The target is a bacterial putative zinc-binding domain protein.

Target sequence: MTSNDTKGQRLRQARLKRAKALEGIDPRRDPAPQGAVPADLAELAHNNTYDLLPRFYIDRAIVCRRCGTEEVWPAERQKWWYEVAKGNINTDAVLCRSCRETEKTRKAEARRSHLEGVARKRAKHGN

Starting minibinder sequence: SRAERFFERLEEEFRELEEEDDEDDKELKEEFKRLKAEGPPNDEMVERMIKYMREAMSDFFKEGNN

Backbone model:
């Protein structure tokens, strides 16, 4: 006895399937499909590329580099990364949400340990 | 000014992201709040915020050639 078909699981799988079906679309050259998120080209001026810039974003399937899980990288999160965080257009998300959260926790712990080590050295040497 | 437009855009983006309940967004929102408290937006503050966001997220985004 197992519950394998939750509503949320079906929606996630349907969204992933659609993203895979759209993988042939080129956001630089093709017409925007229904539901595409428009790109603001003025916000992409930080890129120094020989190719055209995307005119829109669509959901993309990614395979997590850490765990191998397939996940959708939503068009809205792509817009944020490229236009707001000013990520380079040649970069892509490489971790699923779960592995991203795990890595964020690891980085926060490493940063805290580093700061404590610096404080200890200053106190030990006095000046 | 360009700095004012950046801060207005970023504030709007963070407002829209609140509905996703993403822990990454929380850290970035707190840094943005700290920067706003320093005074009126200027180009140096814009560059610092972009650098902070890029550094905070850099391990999660790589060139997709492998």
């Amino acid at each position: 006895m197992t519950s394998n078909d939750t509503k949320g699981q079906r929606l996630r799988q349907a969204r992933l399937k659609r993203a895979k079906a759209l993988e042939g679309i080129d956001p630089r050259r093709d017409p925007a499909p229904q539901g595409a998120v428009p790109a603001d080209l003025a916000e992409l001026a930080h890129n120094n590329t020989y190719d055209l810039l995307p005119r829109f974003y669509i959901d993309r399937a990614i395979v997590c580099r850490r765990c191998g899980t397939e996940e959708v990288w939503p068009a809205e999160r792509q817009k944020w990364w490229y236009e707001v965080a000013k990520g380079n257009i040649n970069t892509d998300a490489v971790l699923c949400r779960s592995c991203r959260e795990t890595e964020k926790t690891r980085k926060a712990e490493a940063r805290r340990s580093h700061l404590e080590g610096v404080a200890r050295k200053r106190a030990k040497h006095g000046n | 000014s360009r700095a004012e437009r950046f801060f207005e855009r970023l504030e709007e983006e963070f407002r829209e992201l609140e509905e996703e309940d993403d822990e990454d967004d929380k850290e970035l929102k707190e840094e943005f709040k700290r920067l706003k408290a320093e005074g009126p937006p200027n180009d140096e503050m814009v560059e610092r915020m972009i650098k902070y966001m890029r550094e905070a997220m850099s391990d999660f985004f790589k060139e997709g050639n492998n």

All structures and binding outcomes here are computed predictions, not measurements.

## Candidate 1

The starting binder, the first template, takes asparagine in place of Leu10, glutamate in place of Asp21, lysine in place of Arg54 and aspartate in place of Glu55. Leu10 rests on target Val84, Arg54 hydrogen-bonds to the target's Lys86 backbone, and the others make little contact.

Applied to the template, the swaps are predicted to be binding-neutral, and are dropped. Lys54 keeps the hydrogen bond, while Asn10 only grazes target Val84.

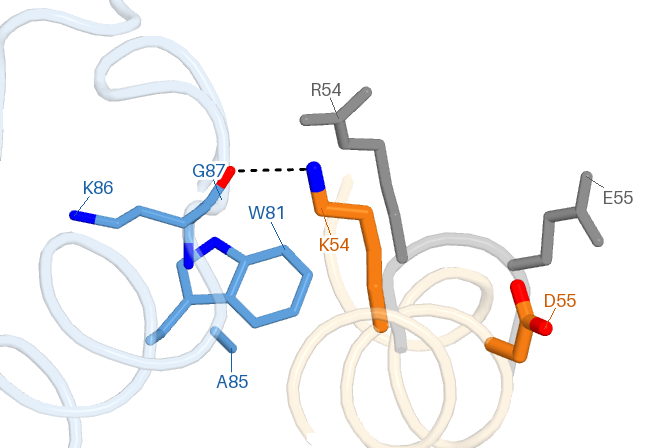
Lysine in place of Arg54 and aspartate in place of Glu55 near target Lys86, with old side chains gray, new ones orange and target residues blue. These views use one predicted model apiece and draw its polar contacts as dashes; some don't hold up in repeat predictions, and the text doesn't count them.

## Candidate 2

The binder takes phenylalanine in place of Asp25, which salt-bridges target Arg77, and proline in place of Gly64, which brushes target Asn90.

Carrying both, it is predicted to bind far better and becomes the template. Phe25 lies against target Arg77 and Trp80, while Pro64 makes only glancing contacts. Aromatic packing plausibly outweighs the lost salt bridge, though neither swap is tested alone.

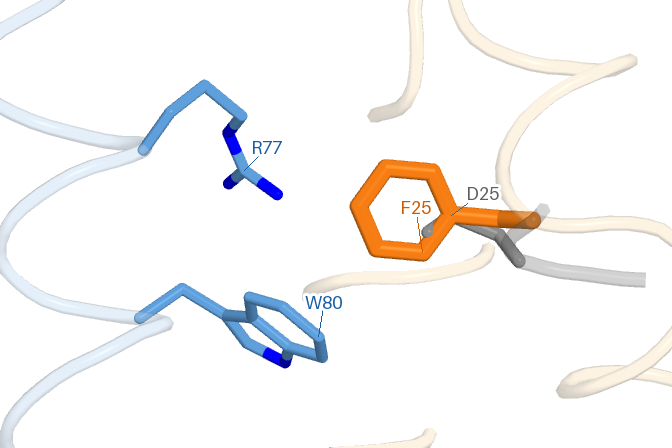
Phenylalanine in place of Asp25, beside target Arg77 and Trp80.

## Candidate 3

Isoleucine goes in place of both Asp21 and Phe60. Asp21 pairs with target Arg97; Phe60 shares a backbone hydrogen bond with target Val94 and nestles among target Leu95, Arg100, Glu103 and Lys104.

This variant is predicted to bind far worse and is discarded. It has no reliably modelled placement, so contacts cannot explain the loss.

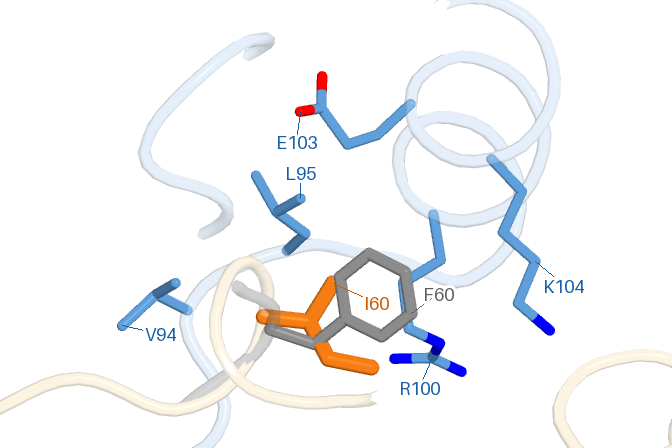
Isoleucine in place of Phe60, with target Leu95, Arg100 and Lys104.

## Candidate 4

The swaps are alanine in place of Glu23, isoleucine in place of Phe25 and Phe61, and tyrosine in place of Phe60. On the target, Glu23 bonds to Lys104, Phe25 covers Arg77 and Trp80, Phe60 meets Leu95, and Phe61 sits against Trp73, Trp81, Asp92 and Ala93.

Applied to the template, they strongly disfavor predicted binding and are dropped. Ile25 loses target Trp80 and Ile61 loses target Trp73, suggesting that smaller, branched side chains cannot replace these rings.

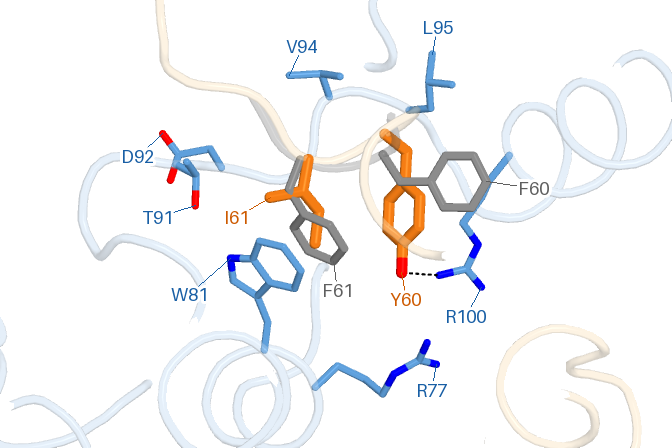
Tyrosine in place of Phe60 and isoleucine in place of Phe61, near target Trp81 and Leu95.

## Candidate 5

The binder takes alanine in place of Glu23 and Asp24, tyrosine in place of Phe60 and glutamate in place of Lys62. Glu23 bonds to target Lys104, Asp24 pairs with target Arg100, and the backbones of Phe60 and Lys62 hold target Val94 and Asp92.

Carrying these, it is expected to bind far worse, so the template stands. Both backbone bonds survive and Glu62 pairs with target Arg65, but Ala24 cannot form a salt bridge. Removing acids beside a basic target helix may be the cost.

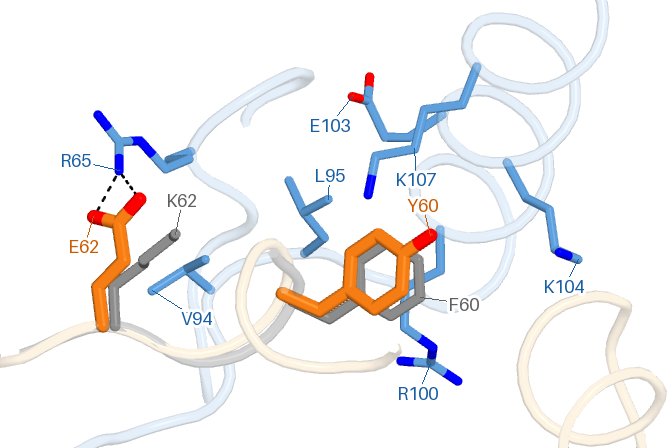
Tyrosine in place of Phe60 and glutamate in place of Lys62, near target Arg65 and Val94.

## Candidate 6

Glutamine goes in place of Arg54, on the binder's third helix, which in this template only skims target Trp81, Ala85 and Lys86.

The glutamine variant is predicted to bind better and becomes the template. Gln54 hydrogen-bonds to the backbone of target Ala85 and Lys86. Its shorter, neutral amide probably fits this helix end better than a long, positive side chain.

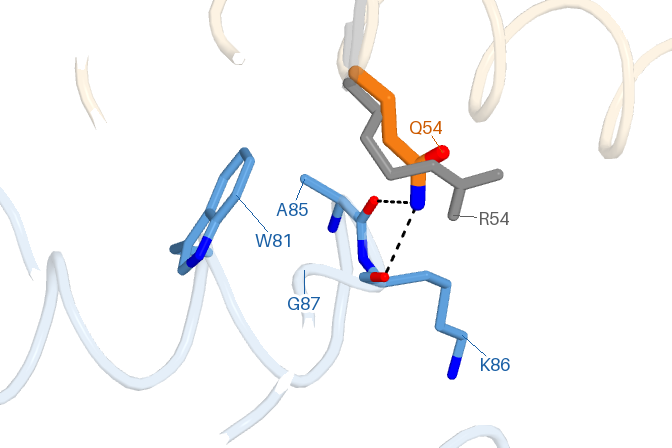
Glutamine in place of Arg54, beside target Ala85 and Lys86.

## Candidate 7

The swaps are aspartate in place of Glu20, isoleucine in place of Phe25, glutamine in place of Glu38 and tyrosine in place of Phe60. On the target, Glu20 touches Arg97, Phe25 covers Arg77 and Trp80, and Phe60 spans Leu95 and Lys104; Glu38 has no lasting partner.

Together they strongly disfavor modelled binding and are dropped. Asp20 salt-bridges target Arg77 and Arg97, but Ile25 again loses target Trp80. Extra charge pairs apparently cannot make up for lost packing.

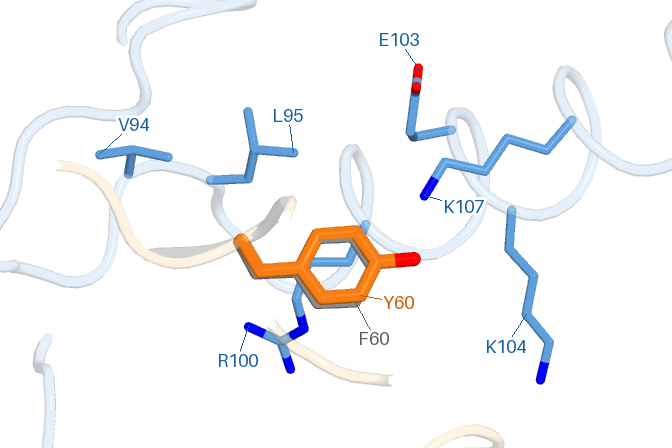
Tyrosine in place of Phe60, near target Leu95, Arg100 and Glu103.

## Candidate 8

Aspartate goes in place of Glu63, a binder tail residue with a backbone hydrogen bond to target Arg65.

Carrying the shorter acid, the binder is predicted to bind worse, so Glu63 stays. The hydrogen bond persists, and the contacts do not explain the decline.

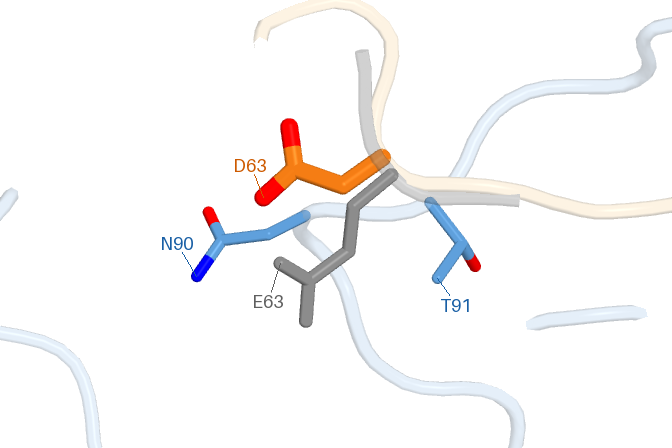
Aspartate in place of Glu63, near target Asn90 and Thr91.

## Candidate 9

Phenylalanine goes in place of Leu17, on the binder's first helix, which just reaches target Arg77.

This variant is computed to bind about as well and is not kept. Phe17 presses against target Arg77 and Trp80, perhaps adding little because binder Phe25 already covers both.

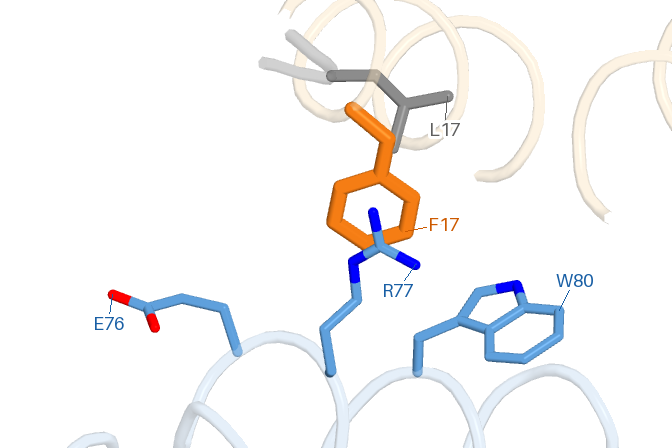
Phenylalanine in place of Leu17, beside target Arg77 and Trp80.

## Candidate 10

The only swap is tyrosine in place of Phe60, whose ring ends the binder's third helix among target Leu95, Arg100, Glu103 and Lys104.

Applied to the template, it disfavors predicted binding and is set aside. Tyr60 keeps most contacts but loses target Lys104. The added hydroxyl may be awkward here, at least in this template.

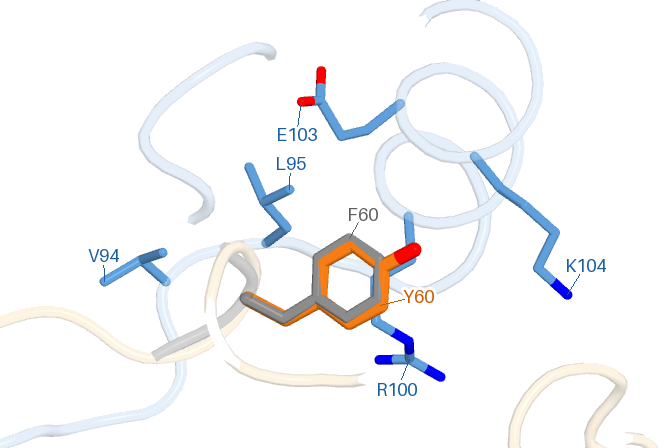
Tyrosine in place of Phe60, among target Leu95, Arg100, Glu103 and Lys104.

## Candidate 11

The binder takes phenylalanine in place of Leu17, glutamate in place of Lys29, tyrosine in place of Phe60 and glutamine in place of Asn66. On the target, Leu17 grazes Arg77, Phe60 spans Leu95 and Lys104, and Asn66 brushes Arg65; Lys29 makes no stable contact.

Carrying all four, it is predicted to bind better and becomes the template. Phe17 meets target Arg77 and Trp80, Gln66 gains a backbone hydrogen bond with target Arg65, and binder Glu20 and Asp22 gain salt bridges to target Arg77. Neither Phe17 nor Tyr60 helps alone, so the gain presumably comes from the other swaps or the combination.

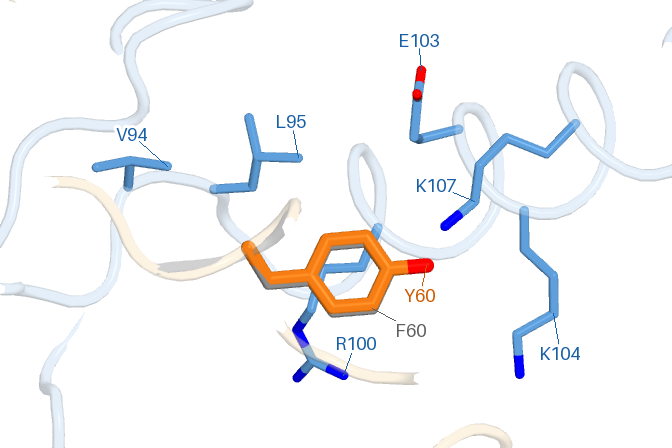
Tyrosine in place of Phe60, near target Val94, Leu95 and Arg100.

## Candidate 12

The swaps are glutamate in place of Asp22, glutamine in place of Phe25, leucine in place of Phe61 and tyrosine in place of Gln66. On the target, Asp22 bridges Arg77 and Arg100, Phe25 covers Trp80, Phe61 lies against Trp73, Trp81 and Asp92, and Gln66 bonds to Arg65.

Applied together, they strongly disfavor computed binding and are dropped. Glu22, Gln25 and Tyr66 all disengage, and Leu61 loses target Asp92. The damage is probably shared.

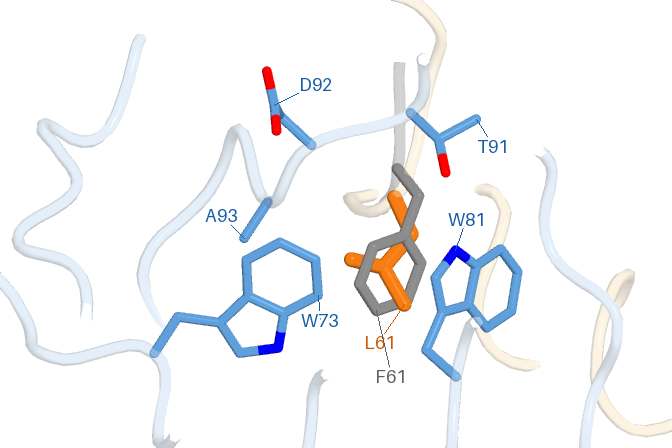
Leucine in place of Phe61, beside target Trp73, Trp81 and Ala93.

## Candidate 13

Tyrosine goes in place of Glu63, which bonds to target Arg65 and leans on target Asn90.

Carrying it, the binder is expected to bind like the template, which stays. Tyr63 hydrogen-bonds to target Asn88 and lies along target Asn90 and Thr91, seemingly an even trade for the bond it gives up.

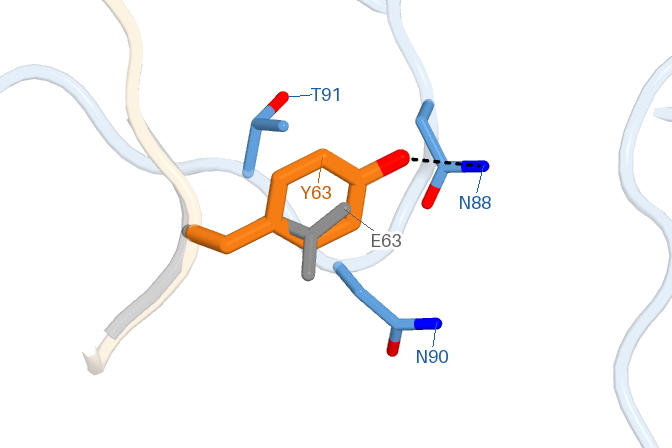
Tyrosine in place of Glu63, beside target Asn88, Asn90 and Thr91.

## Candidate 14

Tryptophan goes in place of Gln54, which hydrogen-bonds to the backbone of target Ala85 and Lys86.

The tryptophan variant is predicted to bind worse and is discarded. Trp54 contacts target Trp81 and keeps the bond to target Ala85, but loses target Lys86. Polar fit seems to matter more here than bulk.

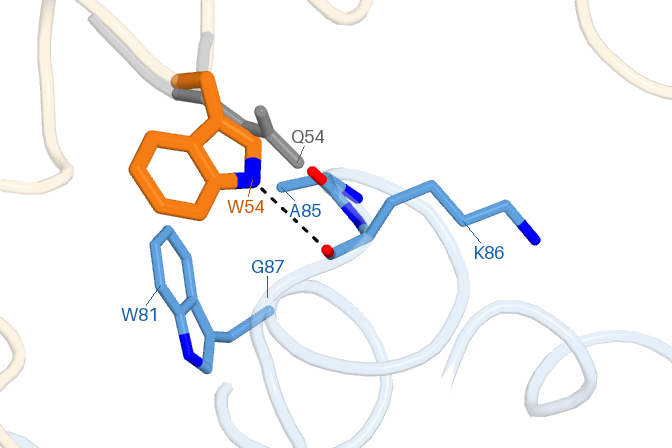
Tryptophan in place of Gln54, beside target Trp81, Ala85 and Lys86.

## Candidate 15

The swaps are tyrosine in place of Asp22, histidine in place of Leu28, glutamate in place of Phe61 and methionine in place of Lys62. On the target, Asp22 bridges Arg77 and Arg100, Leu28 touches Trp80, Phe61 meets Trp73 and Trp81, and Lys62 holds the Asp92 backbone.

Applied to the template, they strongly disfavor predicted binding and are dropped. Tyr22, His28 and Glu61 make little contact, Met62 takes over Phe61's site, and binder Tyr60 loses its bond to target Val94. The tail likely shifts to keep a charge away from the tryptophans.

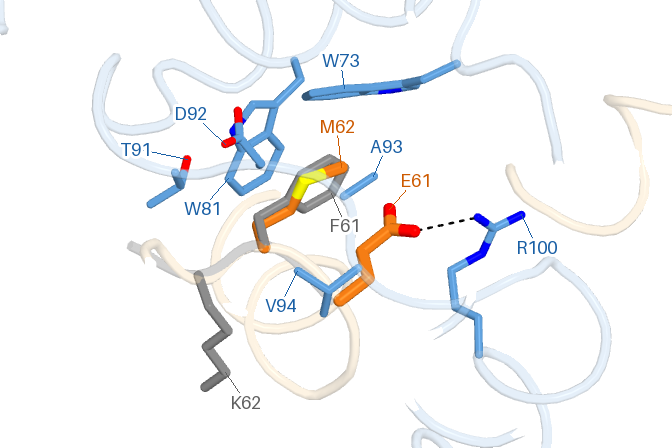
Glutamate in place of Phe61 and methionine in place of Lys62, near target Trp73 and Trp81.

## Candidate 16

The binder takes tyrosine in place of Glu20 and Asp22, glutamine in place of Asp24 and aspartate in place of Gln54. The three original acids pair with target Arg77, Arg100 and Lys104, while Gln54 bonds to target Ala85 and Lys86.

Carrying these, it is predicted to bind far worse, and the template stands. The modelled arrangement is too uncertain to read, so lost charge pairing is only a plausible cause.

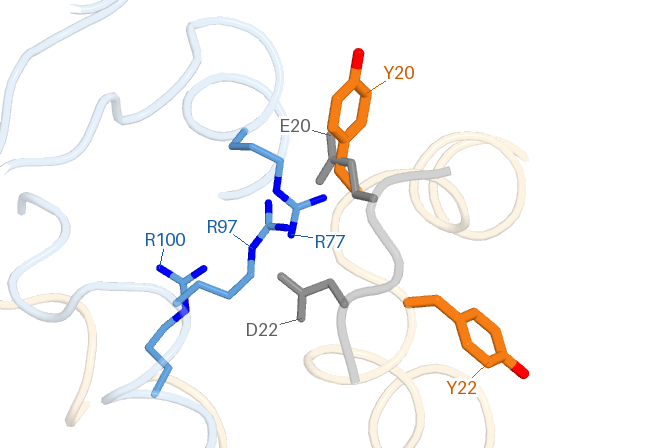
Tyrosine in place of Glu20 and Asp22, with target Arg77, Arg97 and Arg100.

## Candidate 17

Glycine goes in place of Phe61, whose ring sits against target Trp73, Trp81, Asp92 and Ala93.

The glycine variant is predicted to bind far worse and is discarded. Gly61 makes only faint contacts, and binder Tyr60 moves toward target Trp73, abandoning target Val94 and Leu95. This single swap suggests that Phe61 both fills the site and keeps the neighbouring backbone aligned.

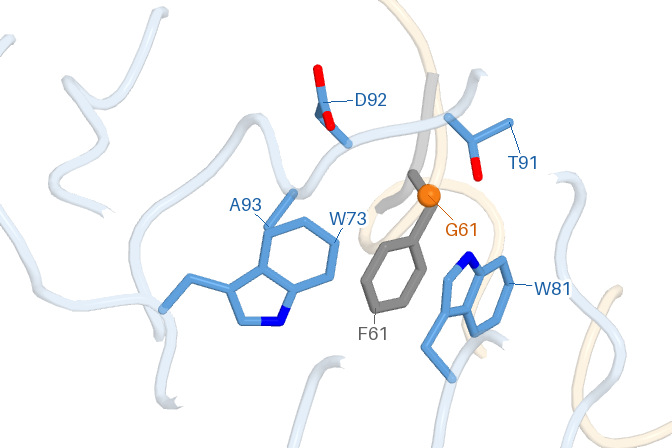
Glycine in place of Phe61, near target Trp73, Trp81 and Asp92.

## What the target wants

The best design overall is candidate 11, predicted to bind far better than the start. It carries Phe17, Phe25, Glu29, Gln54, Tyr60, Pro64 and Gln66.

Final sequence: SRAERFFERLEEEFREFEEEDDEDFKELEEEFKRLKAEGPPNDEMVERMIKYMQEAMSDYFKEPNQ

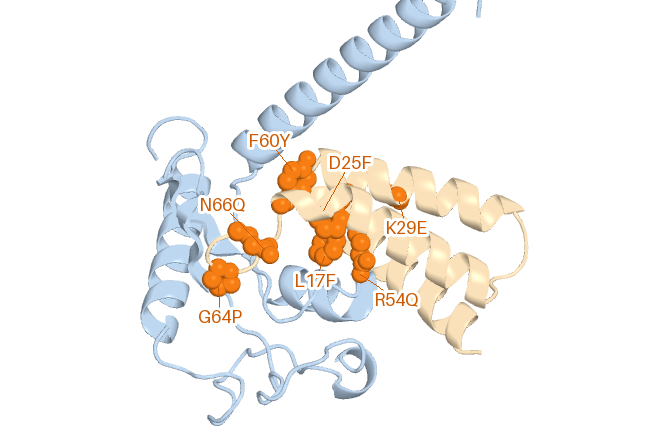
The final complex, with the target pale blue, the binder pale orange and side chains that differ from the start as orange spheres.

The predictions favor two aromatic anchors on the binder: Phe61 against target Trp73 and Trp81, and Phe25 against target Arg77 and Trp80, though only Phe61 is tested alone. They also favor binder acids at 20, 22 and 24 facing target Arg77, Arg100 and Lys104, and glutamine at 54 for the backbone of target Ala85 and Lys86. Binder position 60 suits an aromatic ring, with phenylalanine preferred in the direct comparison, and the backbone at 60 and 62 pairs with target Val94 and Asp92.

They disfavor tryptophan at binder position 54 and aspartate at 63. The largest predicted losses come in candidates that shrink or charge the aromatic positions, or strip acids from the stretch joining the binder's first two helices.